# Antibody recognition of Integrator complex subunit 8-like protein

The target is Integrator complex subunit 8-like protein from Dictyostelium discoideum: MNKIFGVKIDSQQKKRQQSNKNLTVFNNGRYLIYIGDIHFDRKFHREALRYYLLGCGLETAFYSDPVKTSVTNSKYLTFLSRRIFDCFYFLRAPMQAIVVSQFFGNLNQTCLVSFKIIQEEYYQLDTNYFQYIWELPLLEILLTTFTKQKDLKKIYLINQIISNPIINENNHPDIRKNFIKNTKHNFWKAISSNYLLQ

The starting antibody Fv, with each chain numbered sequentially: VH: QVQLQESGPGLVRPSQTLSLTCTVSGYSISSDYYWSWVRQPPGRGLEWIGYIYYRGSTYYNPSLKSRVTMLRDTSKNQFSLRLSSVTAADTAVYYCAREYDYLSDAFDIWGQGSLVTVSS VL: DIQMTQSPSSLSASVGDRVTITCRASQSISDYLNWYQQKPGKAPKLLIYAASSLQSGVPSRFSGSGSGTDFTFTISSLQPEDIATYYCQQSYSTPYTFGQGTKVEIK

Folding the sequences together gives this model.
């Protein structure tokens, strides 16, 4: 969300940020994305992921206000979401890929690609990332799959999320939209900590 | 179908306050987005006046800040513009518009516009 | 404030011609540049956002390019319904500012 602190950086603050970008190539988010593509084409997926996450962070001011950064600049996330999804898929991080598919901007496509991953990898989905699923159809796919496999722990965890009144589709739209914004922010902080800083 | 419609008096006397209301249908103004006012003097270009955020905070163009107040009435799904101490230079078509993150903070939905003439 | 300068201020072209409008920002705005079409008596309509991204429902003959300070808007084959005034607008920093407009007419 480029609207940080009202999600819009004032002109003085943007002027200082622009000056710093002109002094170093590595602070240009678009340049970092191109470097990521070079690494991806050479099958260096971990390095590609680092550059994509750096590029996303620079273009979104590194999520500098938790409430207002809950809406990470979704233009850049939609643009990058397939790239980051592919990185997680090839790095054998299927649950992270499922979370990122929610950023595609097309729920049918999200459900299609995630259903395939869930059917292939259900037994190794990382439960630490279940909290980042906000699309009810995905939660239903996960629940159905875990029920068929009789995975009682994962069934319990998904049911805890589905039963949360905040995510209920009958809840007031403001509450759900704020939950989604905060969930997006928390996810990007978590993957930046796990994949960029380490 | 999200629609924005401006309403208010078409004529205002100099030194008085210009007041306009934007009624939004098809979407709650408290759910998301920035809700803006933009004006266009006859035969001239566009000038952004300010916004009210879906959470209620406001930001105004510094050139007009001392004379501008924006408020909302979430129960009527309306947001309003007040511009004090008007002069002939404030004669313009006034538009309300929605600003959208996913479109690089562009204004993706506009009202039809309301001409306000400041004249004795 | 970031000043946006459009060129030309007006132009005439024939149906089928390629039309090009330029927009220059007084400082770098990355790709935070949007293009609007305004027909007489109507509100502006968003055509292009983020310098080059086409808004949903906008014909593919419209395109945009550029980054930094210099931006270009192109109509690949001018149609009679494209008679309008076109505006660029920066969304990089507040206050958001518009170019002065380019009036496009058919010869």
């Amino acid at each position: 969300m480029n609207k940080i602190f009202g999600v819009k950086i004032d002109s003085q603050q943007k002027k200082r940020q622009q000056s710093n970008k002109n002094l170093t190539v590595f602070n240009n988010g678009r340049y970092l994305i191109y470097i990521g593509d070079i690494h991806f084409d050479r099958k260096f997926h971990r390095e590609a992921l680092r550059y994509y996450l750096l590029g996303c962070g620079l273009e979104t001011a590194f999520y500098s206000d938790p409430v207002k950064t809950s809406v990470t600049n979704s233009k850049y996330l939609t643009f990058l979401s397939r790239r980051i999804f592919d990185c997680f898929y090839f790095l054998r991080a299927p649950m992270q890929a499922i979370v990122v598919s929610q950023f595609f901007g097309n729920l049918n496509q999200t459900c299609l690609v995630s259903f395939k991953i869930i059917q292939e990898e259900y037994y190794q989905l990382d439960t630490n990332y279940f909290q980042y699923i906000w699309e009810l159809p995905l939660l239903e796919i996960l629940l159905t799959t875990f029920t068929k496999q009789k995975d009682l722990k994962k069934i319990y965890l998904i049911n805890q999320i589905i039963s949360n009144p905040i995510i209920n589709e009958n809840n007031h739209p403001d509450i759900r939209k704020n939950f989604i914004k905060n969930t997006k922010h928390n996810f990007w902080k978590a993957i930046s900590s796990n994949y960029l800083l380490q | 179908q999200v629609q924005l419609q401006e309403s208010g008096p078409g004529l205002v006397r100099p030194s008085q306050t210009l007041s306009l209301t934007c009624t939004v249908s098809g979407y709650s103004i408290s759910s998301d987005y920035y809700w803006s006012w933009v004006r266009q003097p006859p035969g001239r270009g566009l000038e952004w006046i300010g916004y009210i955020y879906y959470r209620g905070s406001t930001y105004y163009n510094p050139s007009l800040k001392s004379r501008v107040t924006m408020l909302r009435d979430t129960s009527k799904n309306q947001f309003s513009l007040r511009l004090s101490s008007v002069t002939a230079a404030d004669t313009a078509v006034y538009y309300c518009a929605r600003e959208y993150d996913y479109l690089s903070d562009a204004f993706d939905i506009w009202g039809q516009g309301s001409l306000v003439t400041v004249s004795s | 404030d970031i000043q946006m300068t459009q060129s030309p201020s007006s132009l005439s072209a024939s149906v089928g011609d390629r039309v090009t409008i330029t927009c220059r920002a007084s400082q770098s705005i990355s790709d935070y540049l949007n293009w609007y079409q305004q027909k007489p008596g109507k509100a502006p309509k968003l055509l292009i956002y983020a310098a080059s991204s086409l808004q949903s429902g906008v014909p593919s003959r419209f395109s945009g390019s550029g980054s930094g300070t210099d931006f270009t808007f192109t109509i690949s084959s001018l149609q009679p319904e494209d008679i309008a005034t076109y505006y660029c607008q920066q969304s990089y920093s507040t206050p958001y500012t518009f170019g002065q407009g380019t009036k496009v007419e058919i010869k």

All structures and binding changes here are a model's predictions, not measurements.

## 1. Light 30 and 53

The variant changing light serine 30 to tyrosine and light serine 53 to aspartate should, by prediction, bind far more tightly than the starting sequence. A previously uncertain complex takes shape, with light Tyr30 against target Val67 and light Asp53 grazing target Ser74. A ring suits valine and a carboxylate suits a hydroxyl, but neither edit is tested alone. Both enter the parent sequence.

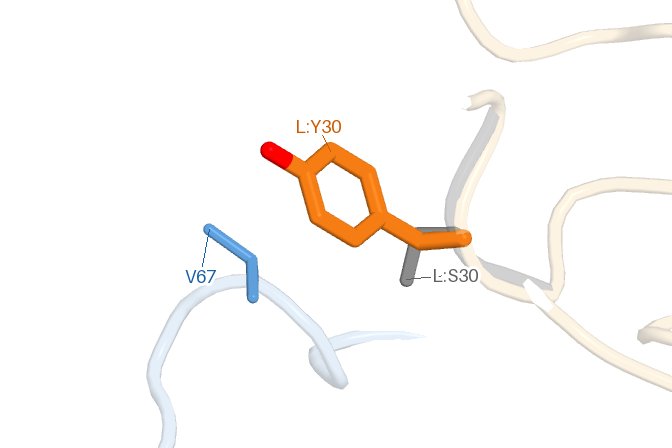
Light serine 30 (gray, old binder superimposed on the new pose) to tyrosine (orange), with target Val67 (blue). Here and below, any dashes link polar atoms that lie close in one sampled model; a bond that most other predictions lack is treated as absent in the text.

## 2. Heavy 33, 57 and 103

Owing to the heavy edits tyrosine 33 to glutamine, serine 57 to arginine and leucine 103 to serine, the modelled complex weakens. Heavy Gln33 loses a faint contact with target Gly105, heavy Arg57 shifts a hydrogen bond from the backbone of target Glu169 to that of Asn170, and heavy Ser103 bonds to target Lys75. Although other bonds form, heavy Tyr34 loses its bond to target Arg176, which may contribute to the decline. The parent sequence stays.

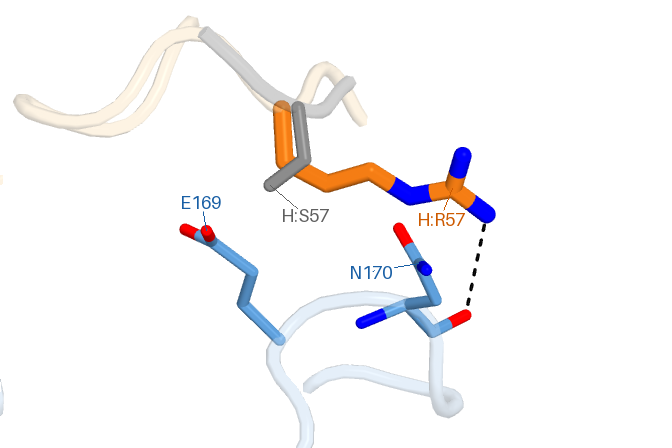
Heavy serine 57 to arginine, with target Glu169 and Asn170.

## 3. Heavy 32 and 103, light 30

It would seem that changing heavy aspartate 32 to asparagine, heavy leucine 103 to tryptophan and light tyrosine 30 to serine leaves predicted affinity about where it was. Heavy Asn32 still meets target Leu107, and light Ser30 bonds to the backbone of target Val67. Where leucine only brushes target Asn73, heavy Trp103 covers target Asn73, Ser74, Lys75 and Thr78. Heavy Tyr102, however, loses contacts with target Gln102 and Phe103, perhaps cancelling the gain. No edit is kept.

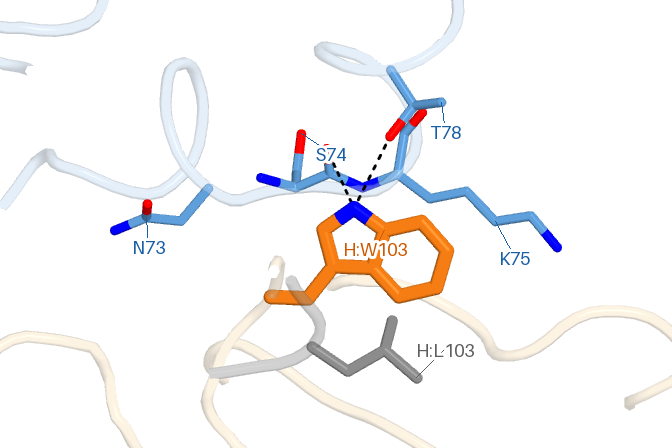
Heavy leucine 103 to tryptophan, with target Asn73, Ser74, Lys75 and Thr78.

## 4. Heavy 32, light 30 and 53

For heavy aspartate 32 to arginine, light tyrosine 30 to serine and light aspartate 53 to serine, the model expects binding to fall sharply. The antibody can no longer be placed reliably. Since variant 3 tolerates light Ser30, suspicion falls on the other two edits. The parent sequence stands.

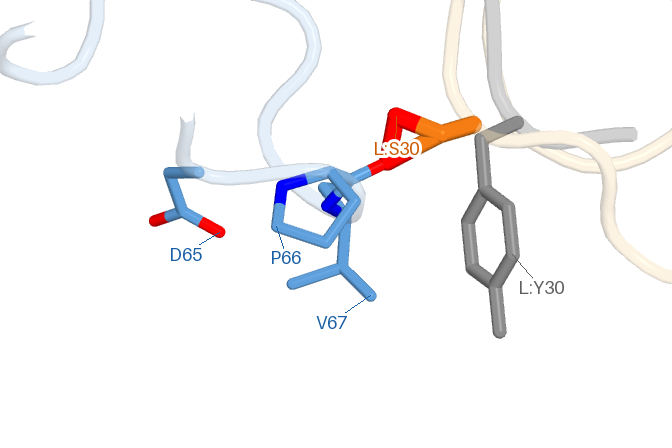
Light tyrosine 30 to serine, with target Asp65, Pro66 and Val67.

## 5. Heavy 32 and 103, light 30

Heavy aspartate 32 to arginine, heavy leucine 103 to phenylalanine and light tyrosine 30 to serine: predicted binding is slightly up on the parent sequence. Heavy Arg32 keeps the contact with target Leu107 and adds a salt bridge to target Glu135. Heavy Phe103 rests on target Ser74, while light Ser30 gives up target Val67 and skims Lys68.

All three edits carry forward. This variant differs from variant 4 only in light Asp53 and heavy Phe103, so one or both appear to steady the complex.

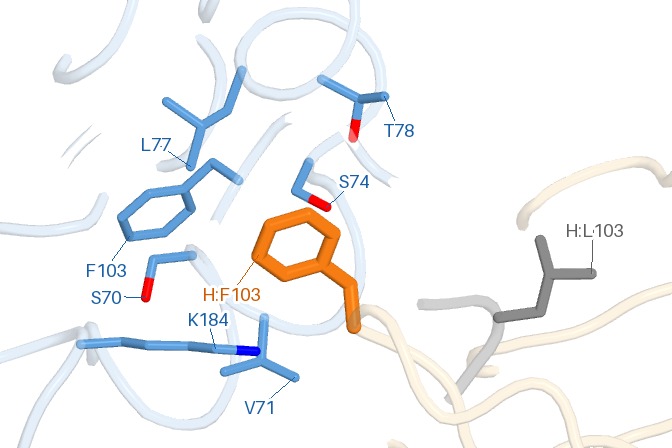
Heavy leucine 103 to phenylalanine, old binder superimposed, with target Ser74, Leu77, Thr78 and Phe103.

## 6. Heavy 104

The heavy serine 104 to tyrosine variant is predicted to bind far less tightly than the parent sequence. The serine has no lasting target contact, yet tyrosine leaves the whole arrangement uncertain. The loop may lack room for a ring here, and serine stays.

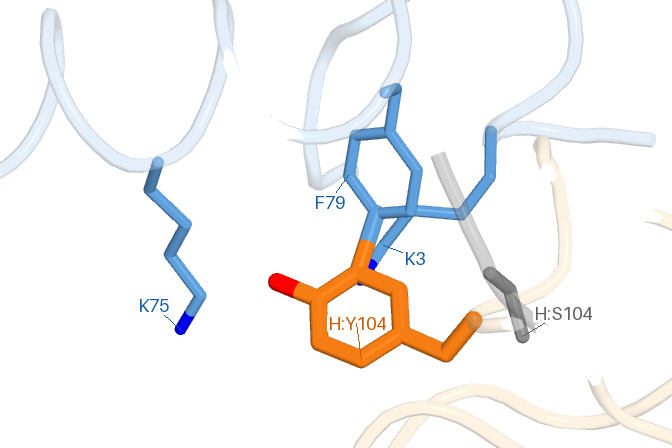
Heavy serine 104 to tyrosine, old binder superimposed, with target Lys3, Lys75 and Phe79.

## 7. Heavy 101 and 103, light 92

Owing to heavy aspartate 101 to leucine, heavy phenylalanine 103 to tryptophan and light tyrosine 92 to tryptophan, the computed complex weakens greatly. The old residues lie by target Lys177, Ser74 and Lys181, respectively, whereas the new ones have no dependable placement. Removing a negative charge near lysine is one possible cause. The edits are discarded.

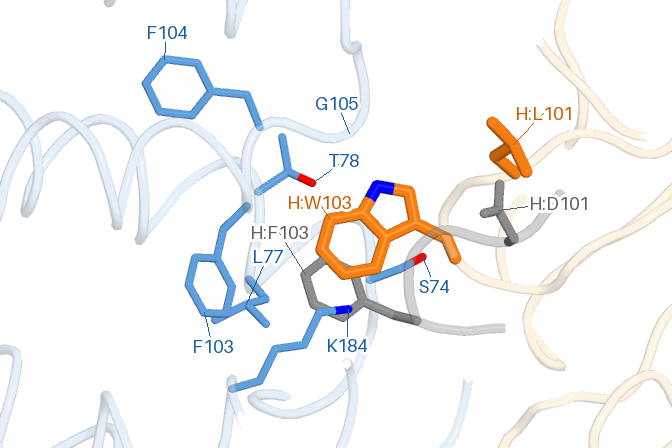
Heavy phenylalanine 103 to tryptophan and aspartate 101 to leucine, with target Ser74, Thr78, Phe103 and Lys184.

## 8. Light 28

Changing light serine 28 to aspartate would seem to leave computed affinity essentially unchanged. Neither side chain engages the target steadily, which probably explains the indifference, although some contacts shift elsewhere. The parent sequence keeps serine.

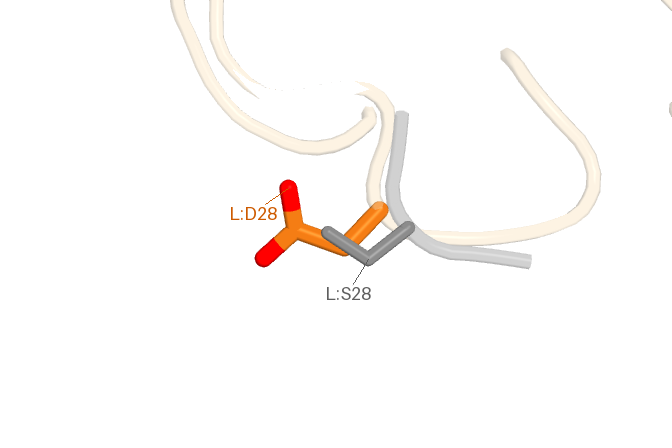
Light serine 28 to aspartate, with no target residue near enough to draw.

## 9. Heavy 54 and 103, light 92

For heavy tyrosine 54 to tryptophan, heavy phenylalanine 103 to tyrosine and light tyrosine 92 to tryptophan, the model expects binding to rise. Heavy Tyr103 extends its contact from target Ser74 to Asn73 and Lys75, a polar stretch that may suit a hydroxylated ring. Light Trp92 turns a glancing contact with target Lys181 into packing and bonds to it through its own backbone. Heavy Trp54 loses target Leu107 and Pro137, so it may be a passenger. All three join the parent sequence.

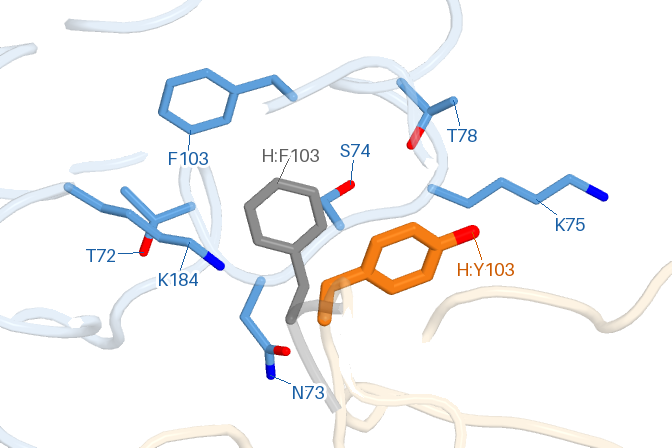
Heavy phenylalanine 103 to tyrosine, with target Asn73, Ser74, Lys75 and Thr78.

## 10. Heavy 54, light 50

Heavy tryptophan 54 to tyrosine and light alanine 50 to aspartate: predicted binding is steeply down. Heavy Tyr54 regains target Leu107, but light Asp50 only grazes target Asn73, against which alanine sits closely. The backbone bond from heavy Ser104 to that asparagine also disappears. Because earlier parent sequences accommodate heavy Tyr54, the added size and charge at light 50 is the likelier cause. Neither edit is kept.

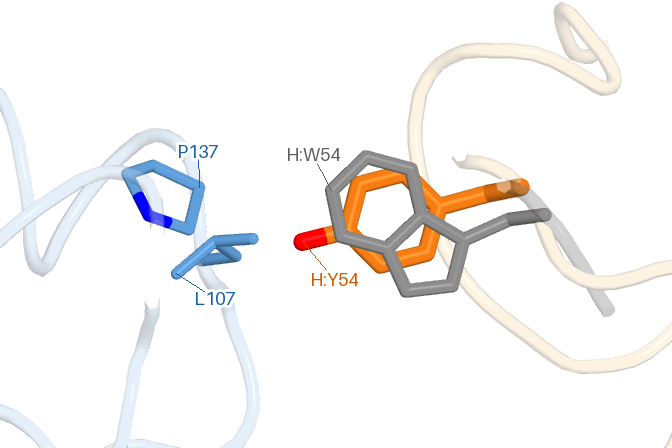
Heavy tryptophan 54 to tyrosine, with target Leu107 and Pro137.

## 11. Heavy 55, light 30 and 32

The variant with heavy arginine 55 to lysine, light serine 30 to glutamate and light tyrosine 32 to glutamine should bind far less tightly, the model predicts. In the parent sequence, heavy Arg55 lies against target Leu136 and forms a salt bridge with Glu169, light Tyr32 spans target Asn73 and Lys181, and light Ser30 is peripheral. The variant finds no convincing orientation, possibly for want of the flat guanidinium group or the ring. It is set aside.

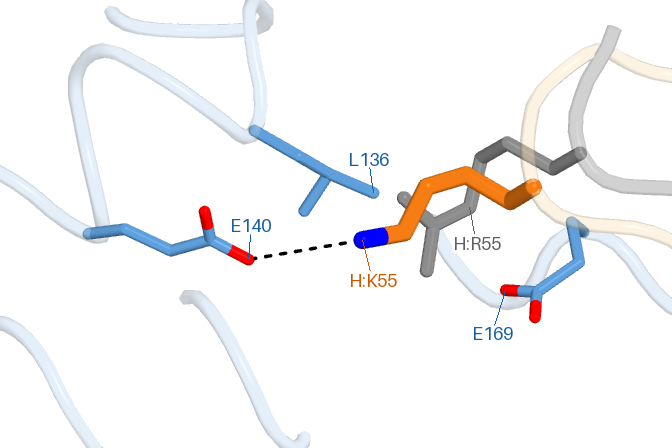
Heavy arginine 55 to lysine, with target Leu136, Glu140 and Glu169.

## 12. Heavy 54 and 104, light 53

Owing to heavy tryptophan 54 to tyrosine, heavy serine 104 to alanine and light aspartate 53 to asparagine, the modelled complex strengthens. Heavy Tyr54 recovers the nonpolar patch of target Leu107 and Pro137. Heavy Ala104 retains the backbone bond to target Asn73, which needs no hydroxyl. Light Asn53 gives up aspartate's hydrogen bonds to target Ser74 and the Lys75 backbone. The restored packing may outweigh that loss, though the contributions cannot be separated. All three carry forward.

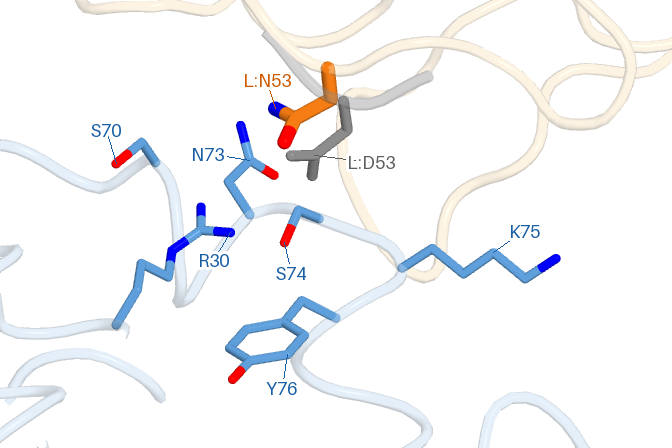
Light aspartate 53 to asparagine, with target Asn73, Ser74 and Lys75.

## 13. Heavy 31 and 104

It would seem that changing heavy serine 31 to tyrosine and heavy alanine 104 to serine leaves predicted affinity lower. Heavy Tyr31 merely skims target Leu107 and Asn108, and heavy Ser104 loses the backbone bond to target Asn73. Bonds to target Lys177 and Lys184 also vanish as others form. Serine supports the Asn73 bond in variant 9, so the contacts offer no simple explanation. The parent sequence stays.

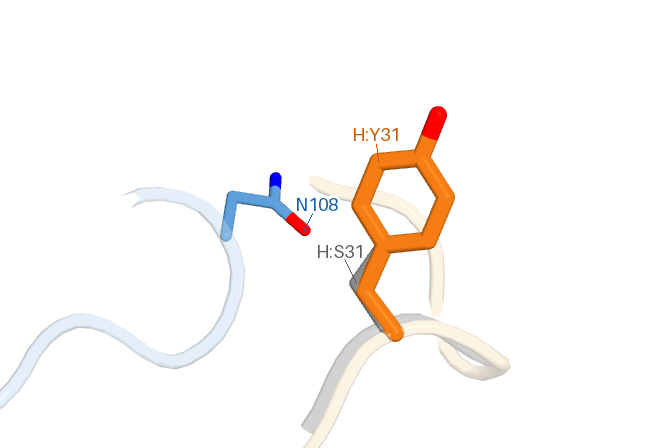
Heavy serine 31 to tyrosine, with target Asn108.

## 14. Heavy 103

For heavy tyrosine 103 to threonine, the model expects binding to fall greatly. Tyrosine lies across target Asn73, Ser74 and Lys75, while threonine yields no well-defined complex. Its short, branched side chain probably cannot cover that stretch. Tyrosine is retained.

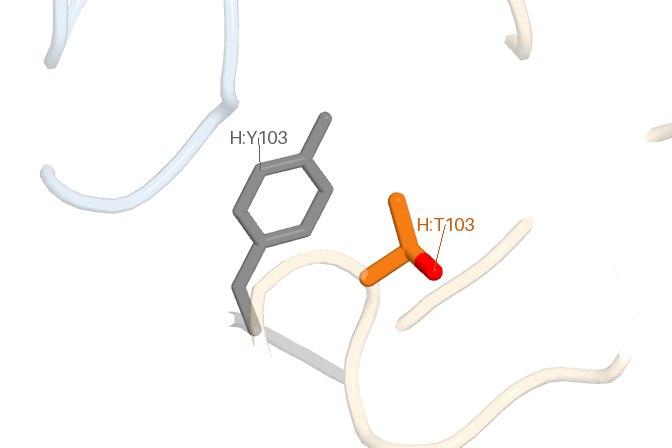
Heavy tyrosine 103 to threonine, old binder superimposed, with no target residue drawn.

## The resulting antibody and the target's preferences

Variant 12 is the best overall, with a confidently modelled interface and far stronger predicted binding than the start. It differs from the start at heavy Arg32, Tyr103 and Ala104 and at light Asn53 and Trp92.

Its sequence: VH: QVQLQESGPGLVRPSQTLSLTCTVSGYSISSRYYWSWVRQPPGRGLEWIGYIYYRGSTYYNPSLKSRVTMLRDTSKNQFSLRLSSVTAADTAVYYCAREYDYYADAFDIWGQGSLVTVSS VL: DIQMTQSPSSLSASVGDRVTITCRASQSISDYLNWYQQKPGKAPKLLIYAASNLQSGVPSRFSGSGSGTDFTFTISSLQPEDIATYYCQQSWSTPYTFGQGTKVEIK

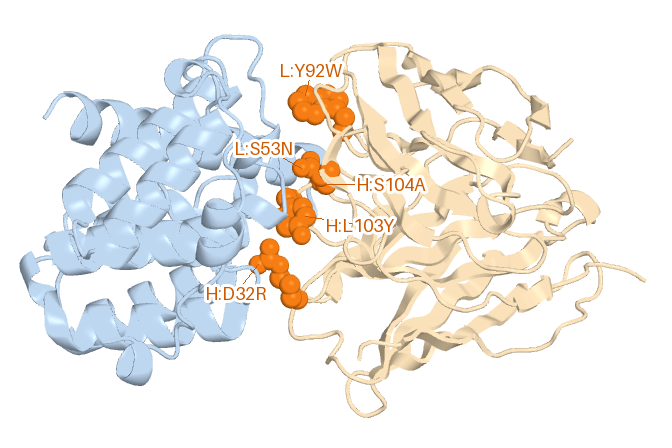
The final complex, with the target pale blue, the antibody pale orange and side chains that differ from the start as orange spheres.

The predictions favor complementary charges alongside aromatic packing. Heavy Arg32 pairs with target Glu135, heavy Arg55 with target Glu140 and Glu169, and heavy Glu99 and Asp105 with target Lys177. Heavy Tyr34, Tyr51 and Tyr53 gather around target Arg176, heavy Tyr54 covers target Leu107 and Pro137, and heavy Tyr102 follows the target loop at Gly105 and Asn106. Light Tyr32 and Trp92 meet target Lys181.

Single edits give the clearest predicted preferences: a large side chain such as tyrosine at heavy 103 and a small one at heavy 104, with threonine at the former and tyrosine at the latter to be avoided. Combined edits more tentatively favor aspartate or asparagine at light 53 and alanine at light 50, and they argue against removing the charge of heavy Asp101 or replacing heavy Arg55 and light Tyr32.